Client: The target is a type II toxin-antitoxin system mRNA interferase toxin of the RelE/StbE family, from Methanomicrobiales.

Target sequence: MTKIEIKRDVERYLEKNLSIAEDIIDKIKKCLGEYLFVNINSCNKHELKGNCKGFWRLHVPHDHVVIYVIEGAEPNRYAAVLKIMTEKKYHNWLKSC

Starting nanobody sequence: QVQLVESGGALVQPGGSLRLSCAASGRTSSISSMRWYRQAPGKEREWVAYISFTLGLILYEDSVKGRFTISRDDARNTVYLQMNSLKPEDTAVYYCAASVRSRGRRTTYWGQGTQVTVSS

This is the structural model for those sequences.
Amino acid sequence: MTKIEIKRDVERYLEKNLSIAEDIIDKIKKCLGEYLFVNINSCNKHELKGNCKGFWRLHVPHDHVVIYVIEGAEPNRYAAVLKIMTEKKYHNWLKSC
Amino acid sequence: QVQLVESGGALVQPGGSLRLSCAASGRTSSISSMRWYRQAPGKEREWVAYISFTLGLILYEDSVKGRFTISRDDARNTVYLQMNSLKPEDTAVYYCAASVRSRGRRTTYWGQGTQVTVSS
């Protein structure tokens, strides 16, 4: 299973939203740890375009989206989860891409 | 299918320390996380500390941050809560809870609780 880094802003968000955190953590583990570089139907992952190229998004439960990047060098590349937001906030944030 | 037993609760003076233990038995390999909660008399149960077994992520409620430490001993299927700088406000029954992941469902199992009393 591939390493996953969770940035401090995301940790703080999960602390304030503990009721939904475990479902989100389970999805992150599956999609960014077990299947980081493999397409599977249950992991809705997509690299962003334009000014946001290099950022990726993963849809997670409770109408949330995480934004991550791939860090590290071969053969030890991993996901760093930078942001988490509601889908509504994500679509607004996406306008700046 | 998971049983939890807390221990370590005691009467202590303010500024003191305690270490609570939560021993899990049964189908422990399916546990995805463990938590500590507390309930003071006449109050709602509140979360205290959380540890994810899947990501190693550790979270704390603001009032205990810097004073309490959650840790895990995988070999013993046991989670600990080290409580330092105890205050009268920490007086409560402390409960351990474990989440068991299933196919699309999460079940939470609770221990019986252990009493912590911080009295001047």
């Amino acid at each position: 299973m591939t390493k996953i880094e969770i940035k401090r802003d995301v940790e703080r968000y999960l602390e304030k939203n503990l009721s939904i955190a475990e479902d989100i953590i389970d999805k992150i583990k599956k999609c960014l740890g077990e299947y980081l570089f493999v397409n599977i139907n249950s992991c809705n992952k997509h690299e962003l375009k334009g000014n946001c190229k290099g950022f990726w998004r993963l849809h997670v439960p409770h109408d949330h989206v995480v934004i991550y990047v791939i860090e590290g060098a071969e053969p030890n590349r991993y996901a760093a989860v930078l942001k988490i937001m509601t889908e509504k906030k994500y679509h607004n944030w996406l306008k700046s891409c | 299918q998971v049983q939890l037993v807390e221990s370590g609760g005691a009467l202590v003076q303010p500024g003191g320390s305690l270490r609570l233990s939560c021993a899990a038995s049964g189908r422990t390999s399916s546990i995805s996380s463990m938590r500590w909660y507390r309930q003071a008399p006449g109050k709602e149960r509140e979360w205290v500390a959380y540890i994810s077994f899947t990501l190693g992520l550790i979270l704390y409620e603001d009032s205990v941050k810097g004073r309490f430490t959650i840790s895990r001993d995988d070999a013993r299927n046991t989670v600990y809560l080290q409580m330092n700088s105890l205050k009268p406000e920490d007086t409560a029954v402390y409960y351990c809870a474990a989440s068991v992941r299933s196919r699309g469902r999460r079940t939470t199992y609770w221990g019986q609780g252990t009493q912590v009393t911080v009295s001047s």

Consultant: The structures and effects discussed here are a model's predictions, plausible but not verified by measurement.

Client: What does the nanobody mutation I58→K do?

Consultant: The mutant ranks higher than the start and becomes the current lead. In this CDR2 position, isoleucine and lysine both only graze the target's E15, so direct contacts don't explain the gain. A positive charge may suit the acidic surface nearby.

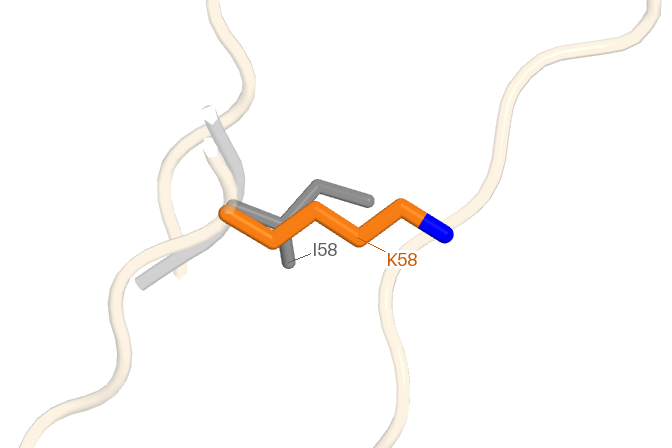
I58→K, with the old side chain gray and the new one orange; target residues, blue in close-ups, are too distant to be drawn here. The close-ups each come from a single predicted structure, whose polar contacts are dashed; the description keeps to bonds found in a majority of the models.

Client: And F53→L, also in CDR2?

Consultant: It is predicted to be tolerated, with no real gain, so the current lead keeps F53. Neither the aromatic ring nor the leucine makes lasting contact with the target, which probably explains the indifference.

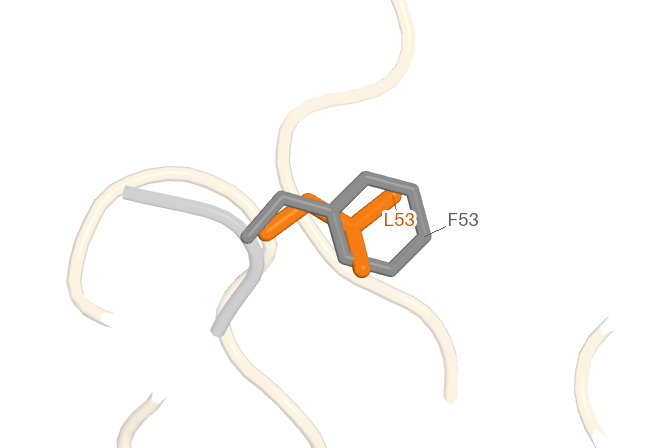
F53→L, with no target residue near enough to draw.

Client: What about T54→D next door?

Consultant: The ranking is essentially unchanged, and T54 stays. Both side chains rest against the target's K29, but the aspartate forms no salt bridge with it, despite the opposite charge. Elsewhere, binder Y50 gains a contact with target E22, while binder L55 loses one with target I25.

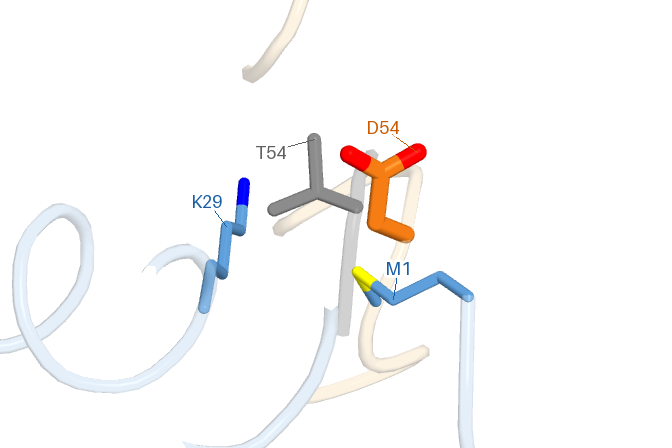
T54→D beside the target's M1 and K29.

Client: How does L59→E fare?

Consultant: This mutant is far less likely to bind, by the model. The CDR2 leucine lies against E11, L14 and E15 on a target helix, and with glutamate the nanobody cannot be placed reliably. The mutation probably both removes a hydrophobic contact and puts a negative charge beside two others.

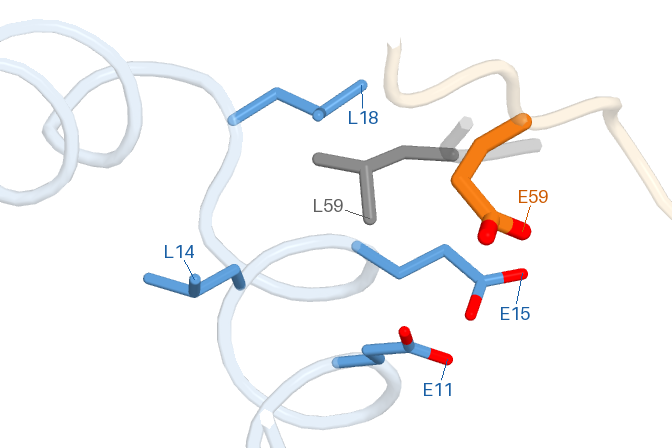
L59→E with the target's E11, L14, E15 and L18.

Client: What happens with L55→G?

Consultant: The modelled interface deteriorates sharply. This CDR2 leucine sits against the target's I25 and K29, whereas glycine, lacking a side chain, holds on to neither. Binder Y50 also loses touch with target L18. The lost nonpolar surface is a likely cause, and glycine may loosen the loop too.

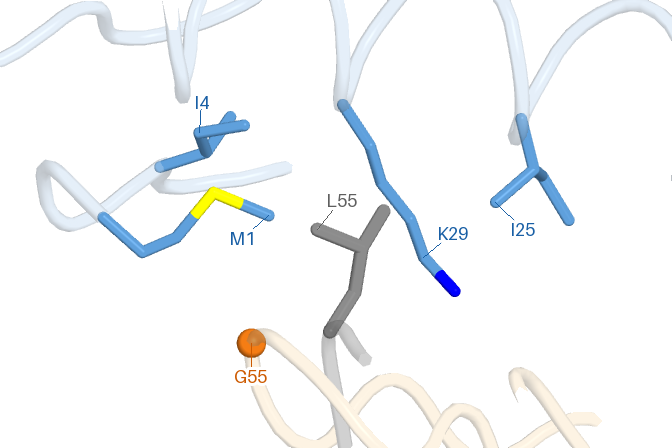
L55→G with the target's M1, I4, I25 and K29.

Client: And R35→G, in CDR1?

Consultant: That is favored by the calculation, and the current lead now carries I58→K + R35→G. The arginine forms a salt bridge with the target's E22, and glycine has no stable contact, so the contacts don't account for the result. Perhaps the bulky arginine costs more to accommodate than its charge pair returns.

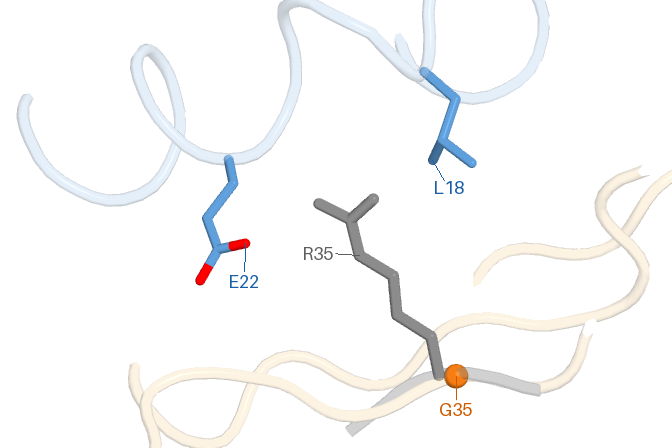
R35→G near the target's L18 and E22.

Client: What does K58→H do?

Consultant: It ranks lower, so K58 stays. Both residues only brush the target's E11 and E15, and binder L59 even adds a contact with E11, leaving no clear explanation in the contacts. Histidine is mostly neutral, so lysine's advantage over both it and isoleucine would fit a longer-range attraction to those glutamates.

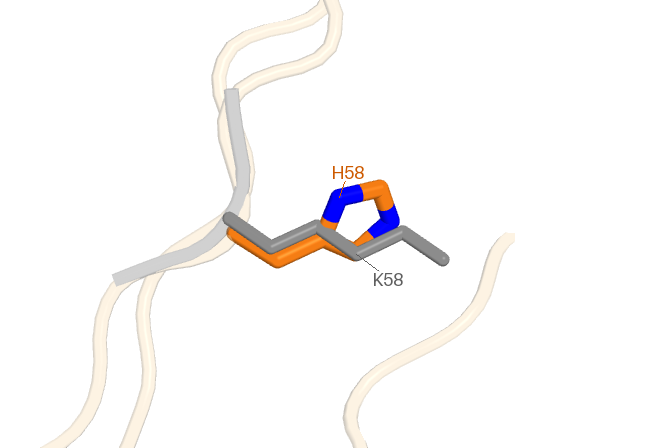
K58→H, with no target residue near enough to draw.

Client: How about L55→F?

Consultant: The calculation disfavors it. Phenylalanine keeps the leucine's contacts with the target's I25 and K29 and also reaches I6, on a strand, but touching more need not mean fitting better. Taken with the larger loss for glycine, this suggests a site that wants a hydrophobic side chain of about leucine's size and shape.

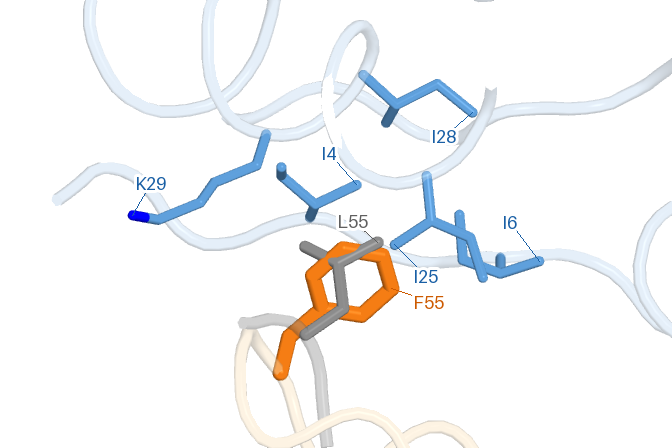
L55→F among the target's I4, I6, I25, I28 and K29.

Client: And S33→N, in CDR1?

Consultant: By the model, this mutant is less likely to bind than the current lead. Serine and asparagine each hydrogen-bond to the target's E22, so no lost bond explains it. The smaller serine may make that bond with less strain or crowding.

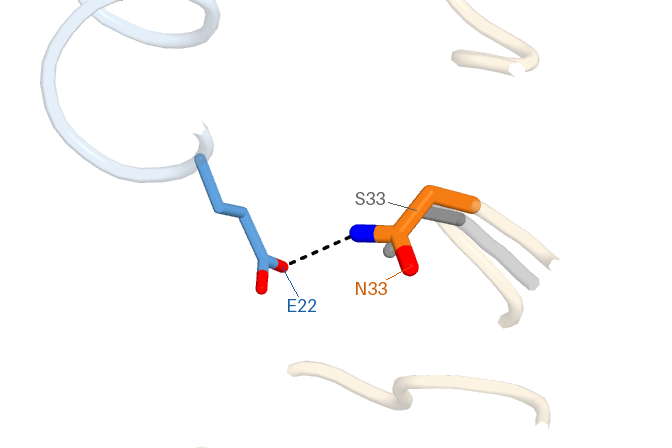
S33→N beside the target's E22.

Client: What comes of L59→Y?

Consultant: It is predicted to be very damaging. Leucine nestles against the target's L14 and E15, but with tyrosine the model finds no convincing arrangement of the complex. Tyrosine is uncharged, so repulsion cannot be the whole story at this position. Its large ring and polar tip probably fit poorly against the helix.

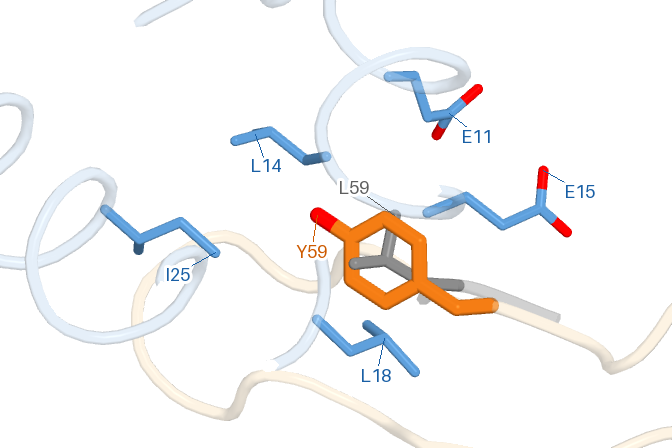
L59→Y with the target's E11, L14, E15, L18 and I25.

Client: What about S52→D, in CDR2?

Consultant: The modelled interface improves, making I58→K + R35→G + S52→D the current lead. Serine only skims the target's I25, while aspartate lies against the target's K29 and forms a salt bridge with it, a plausible source of the gain.

The surroundings shift too. Binder Y50, T54 and L55 gain contacts with target E22, M1 and I4, respectively. Binder S32 loses its hydrogen bond to target E22, and binder L55 leaves target I25.

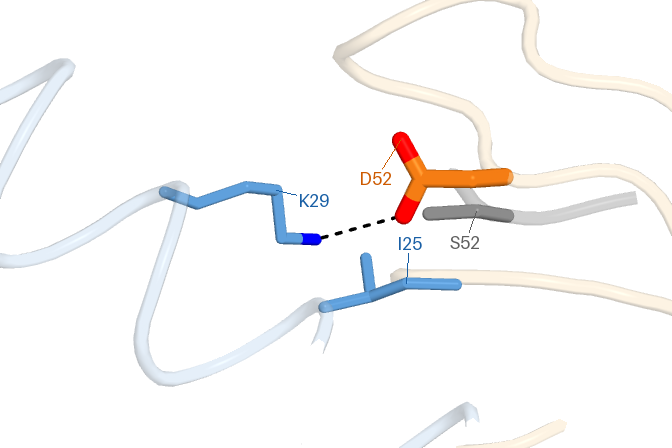
S52→D beside the target's I25 and K29.

Client: How does L57→K compare?

Consultant: It ranks far lower. The CDR2 leucine spans the target's E11 and I25. Lysine gives up both and touches the target's I6, which binder L55 in turn loses. Although a nearby glutamate might seem to invite a positive charge, this spot appears to need nonpolar packing.

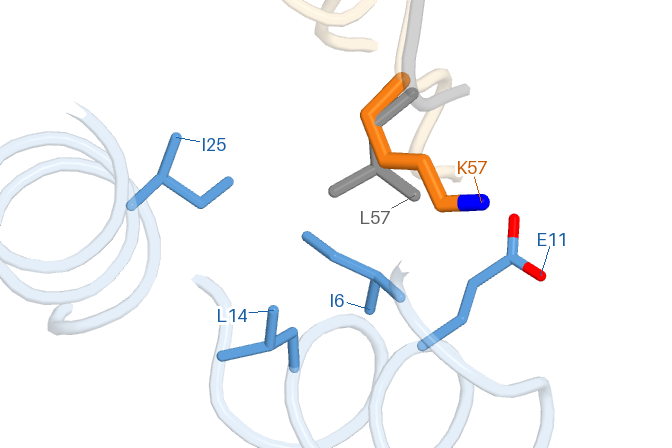
L57→K with the target's I6, E11, L14 and I25.

Client: And R101→L, in CDR3?

Consultant: The mutant ranks about level with the current lead and is not carried forward. Arginine both leans on the target's D26 and forms a salt bridge with it, while leucine keeps only the packing. Binder T54 gains a hydrogen bond to target K29. Either that compensates, or the bridge contributes little.

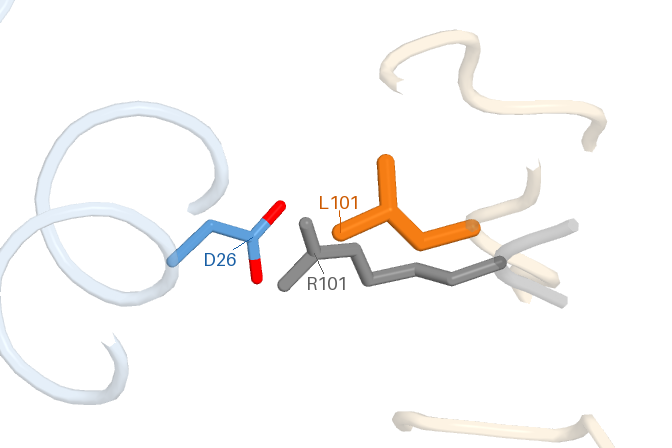
R101→L beside the target's D26.

Client: What does R101→G do?

Consultant: It too is predicted to be tolerated without benefit, so R101 stays. Glycine hardly reaches the target's D26. Meanwhile, binder D62 gains a salt bridge with target K16, and binder R103 meets target D23 and P61. Both mutants suggest that this arginine is dispensable, perhaps because other contacts can adjust.

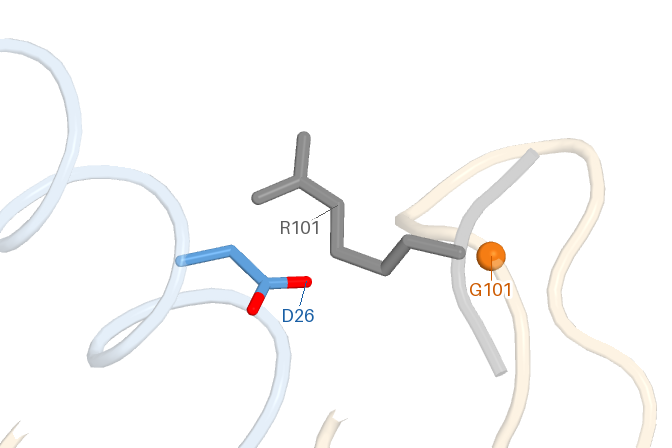
R101→G beside the target's D26.

Client: How about L57→R?

Consultant: The calculation strongly disfavors it. The leucine's contacts with the target's E11 and I25 give way to a complex with no dependable geometry. As with lysine, a long, charged side chain seems a poor partner for the nonpolar surface around target I25.

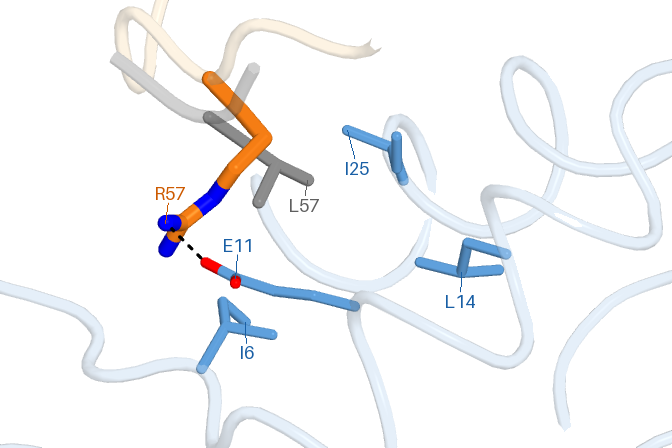
L57→R with the target's I6, E11, L14 and I25.

Client: What happens with L59→N?

Consultant: Binding becomes much less likely, by the model. Leucine covers the target's E11, L14 and E15 in the current lead, and the asparagine mutant has no trustworthy placement. Asparagine is close to leucine in size but polar, which points to hydrophobic character mattering as well as fit.

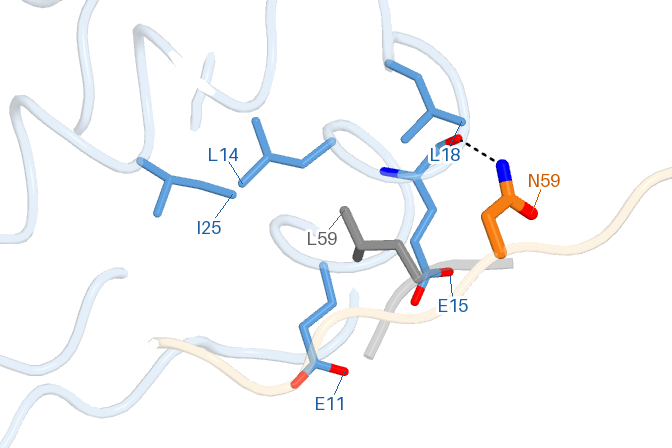
L59→N with the target's E11, L14, E15, L18 and I25.

Client: And L59→R?

Consultant: That ranks far below the current lead. Arginine could in principle pair with the target's E11 or E15, yet the model cannot settle on how the proteins meet. The leucine probably uses the nonpolar stems of those glutamates, along with target L14, and an opposite charge seems to be no substitute.

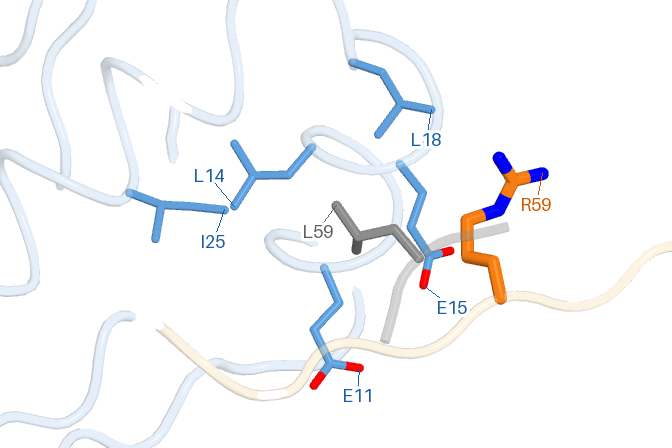
L59→R with the target's E11, L14, E15, L18 and I25.

Client: What about L59→K?

Consultant: It is predicted to be severely damaging, and L59 stays. No reliable interface replaces the one in which leucine meets the target's E11, L14 and E15. Lysine has a hydrocarbon stretch, but it is unbranched and ends in a charge, so it presumably cannot reproduce leucine's compact fit.

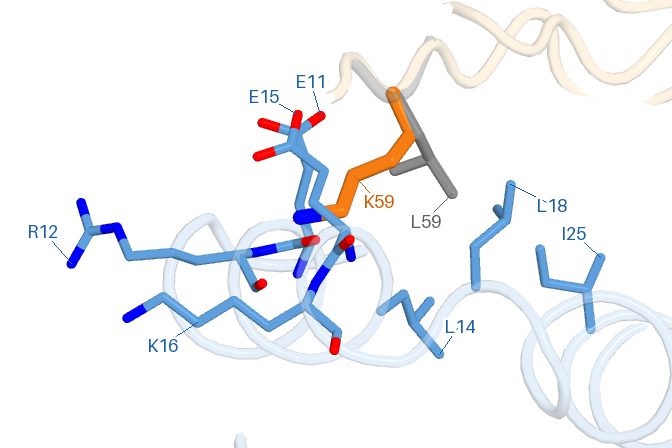
L59→K laid onto the earlier design's pose, with target residues including E11, L14, E15 and L18.

Client: Which design ranks highest overall?

Consultant: The one carrying R35→G + S52→D + I58→K. By the model, it is far more likely to bind than the start, and its interface is predicted with confidence.

Its sequence: QVQLVESGGALVQPGGSLRLSCAASGRTSSISSMGWYRQAPGKEREWVAYIDFTLGLKLYEDSVKGRFTISRDDARNTVYLQMNSLKPEDTAVYYCAASVRSRGRRTTYWGQGTQVTVSS

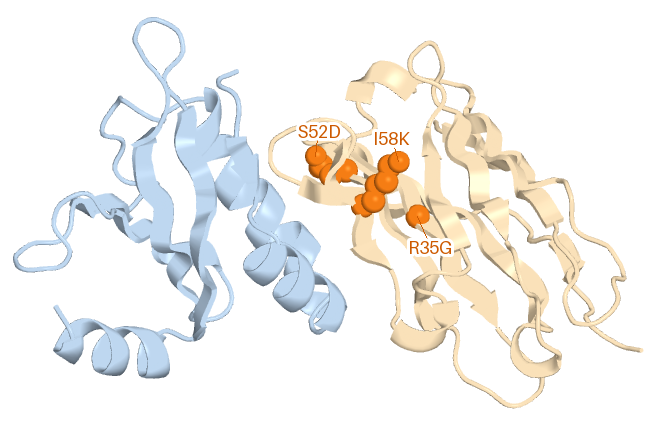
The whole final complex, with the target pale blue, the binder pale orange and the side chains that differ from the start as orange spheres.

Client: So what does this target want from a binder?

Consultant: The predictions favor a hydrophobic CDR2 core built on three leucines. Binder L55 meets the target's I4, I6 and K29, binder L57 meets its E11 and I25, and binder L59 meets its E11, L14 and E15. The binder's W47 and Y50 add aromatic packing, though no mutant tests them.

Around that core, they favor aspartate at binder position 52 to pair with target K29, lysine at 58 near the target's glutamates, serine over asparagine at 33 to hydrogen-bond with target E22, and glycine over arginine at 35. Other polar links are modelled but untested: binder K65 and the Y60 backbone to target E15, binder S99 to target E22, and binder R106 to target D23 and D26. Binder positions 53, 54 and 101 tolerate the replacements tried.

The calculation argues against glycine or phenylalanine at binder position 55, a positive charge at 57, and charged, polar or tyrosine side chains at 59. It favors keeping the leucines, even where a charged target residue lies beside them, and placing complementary charges around them.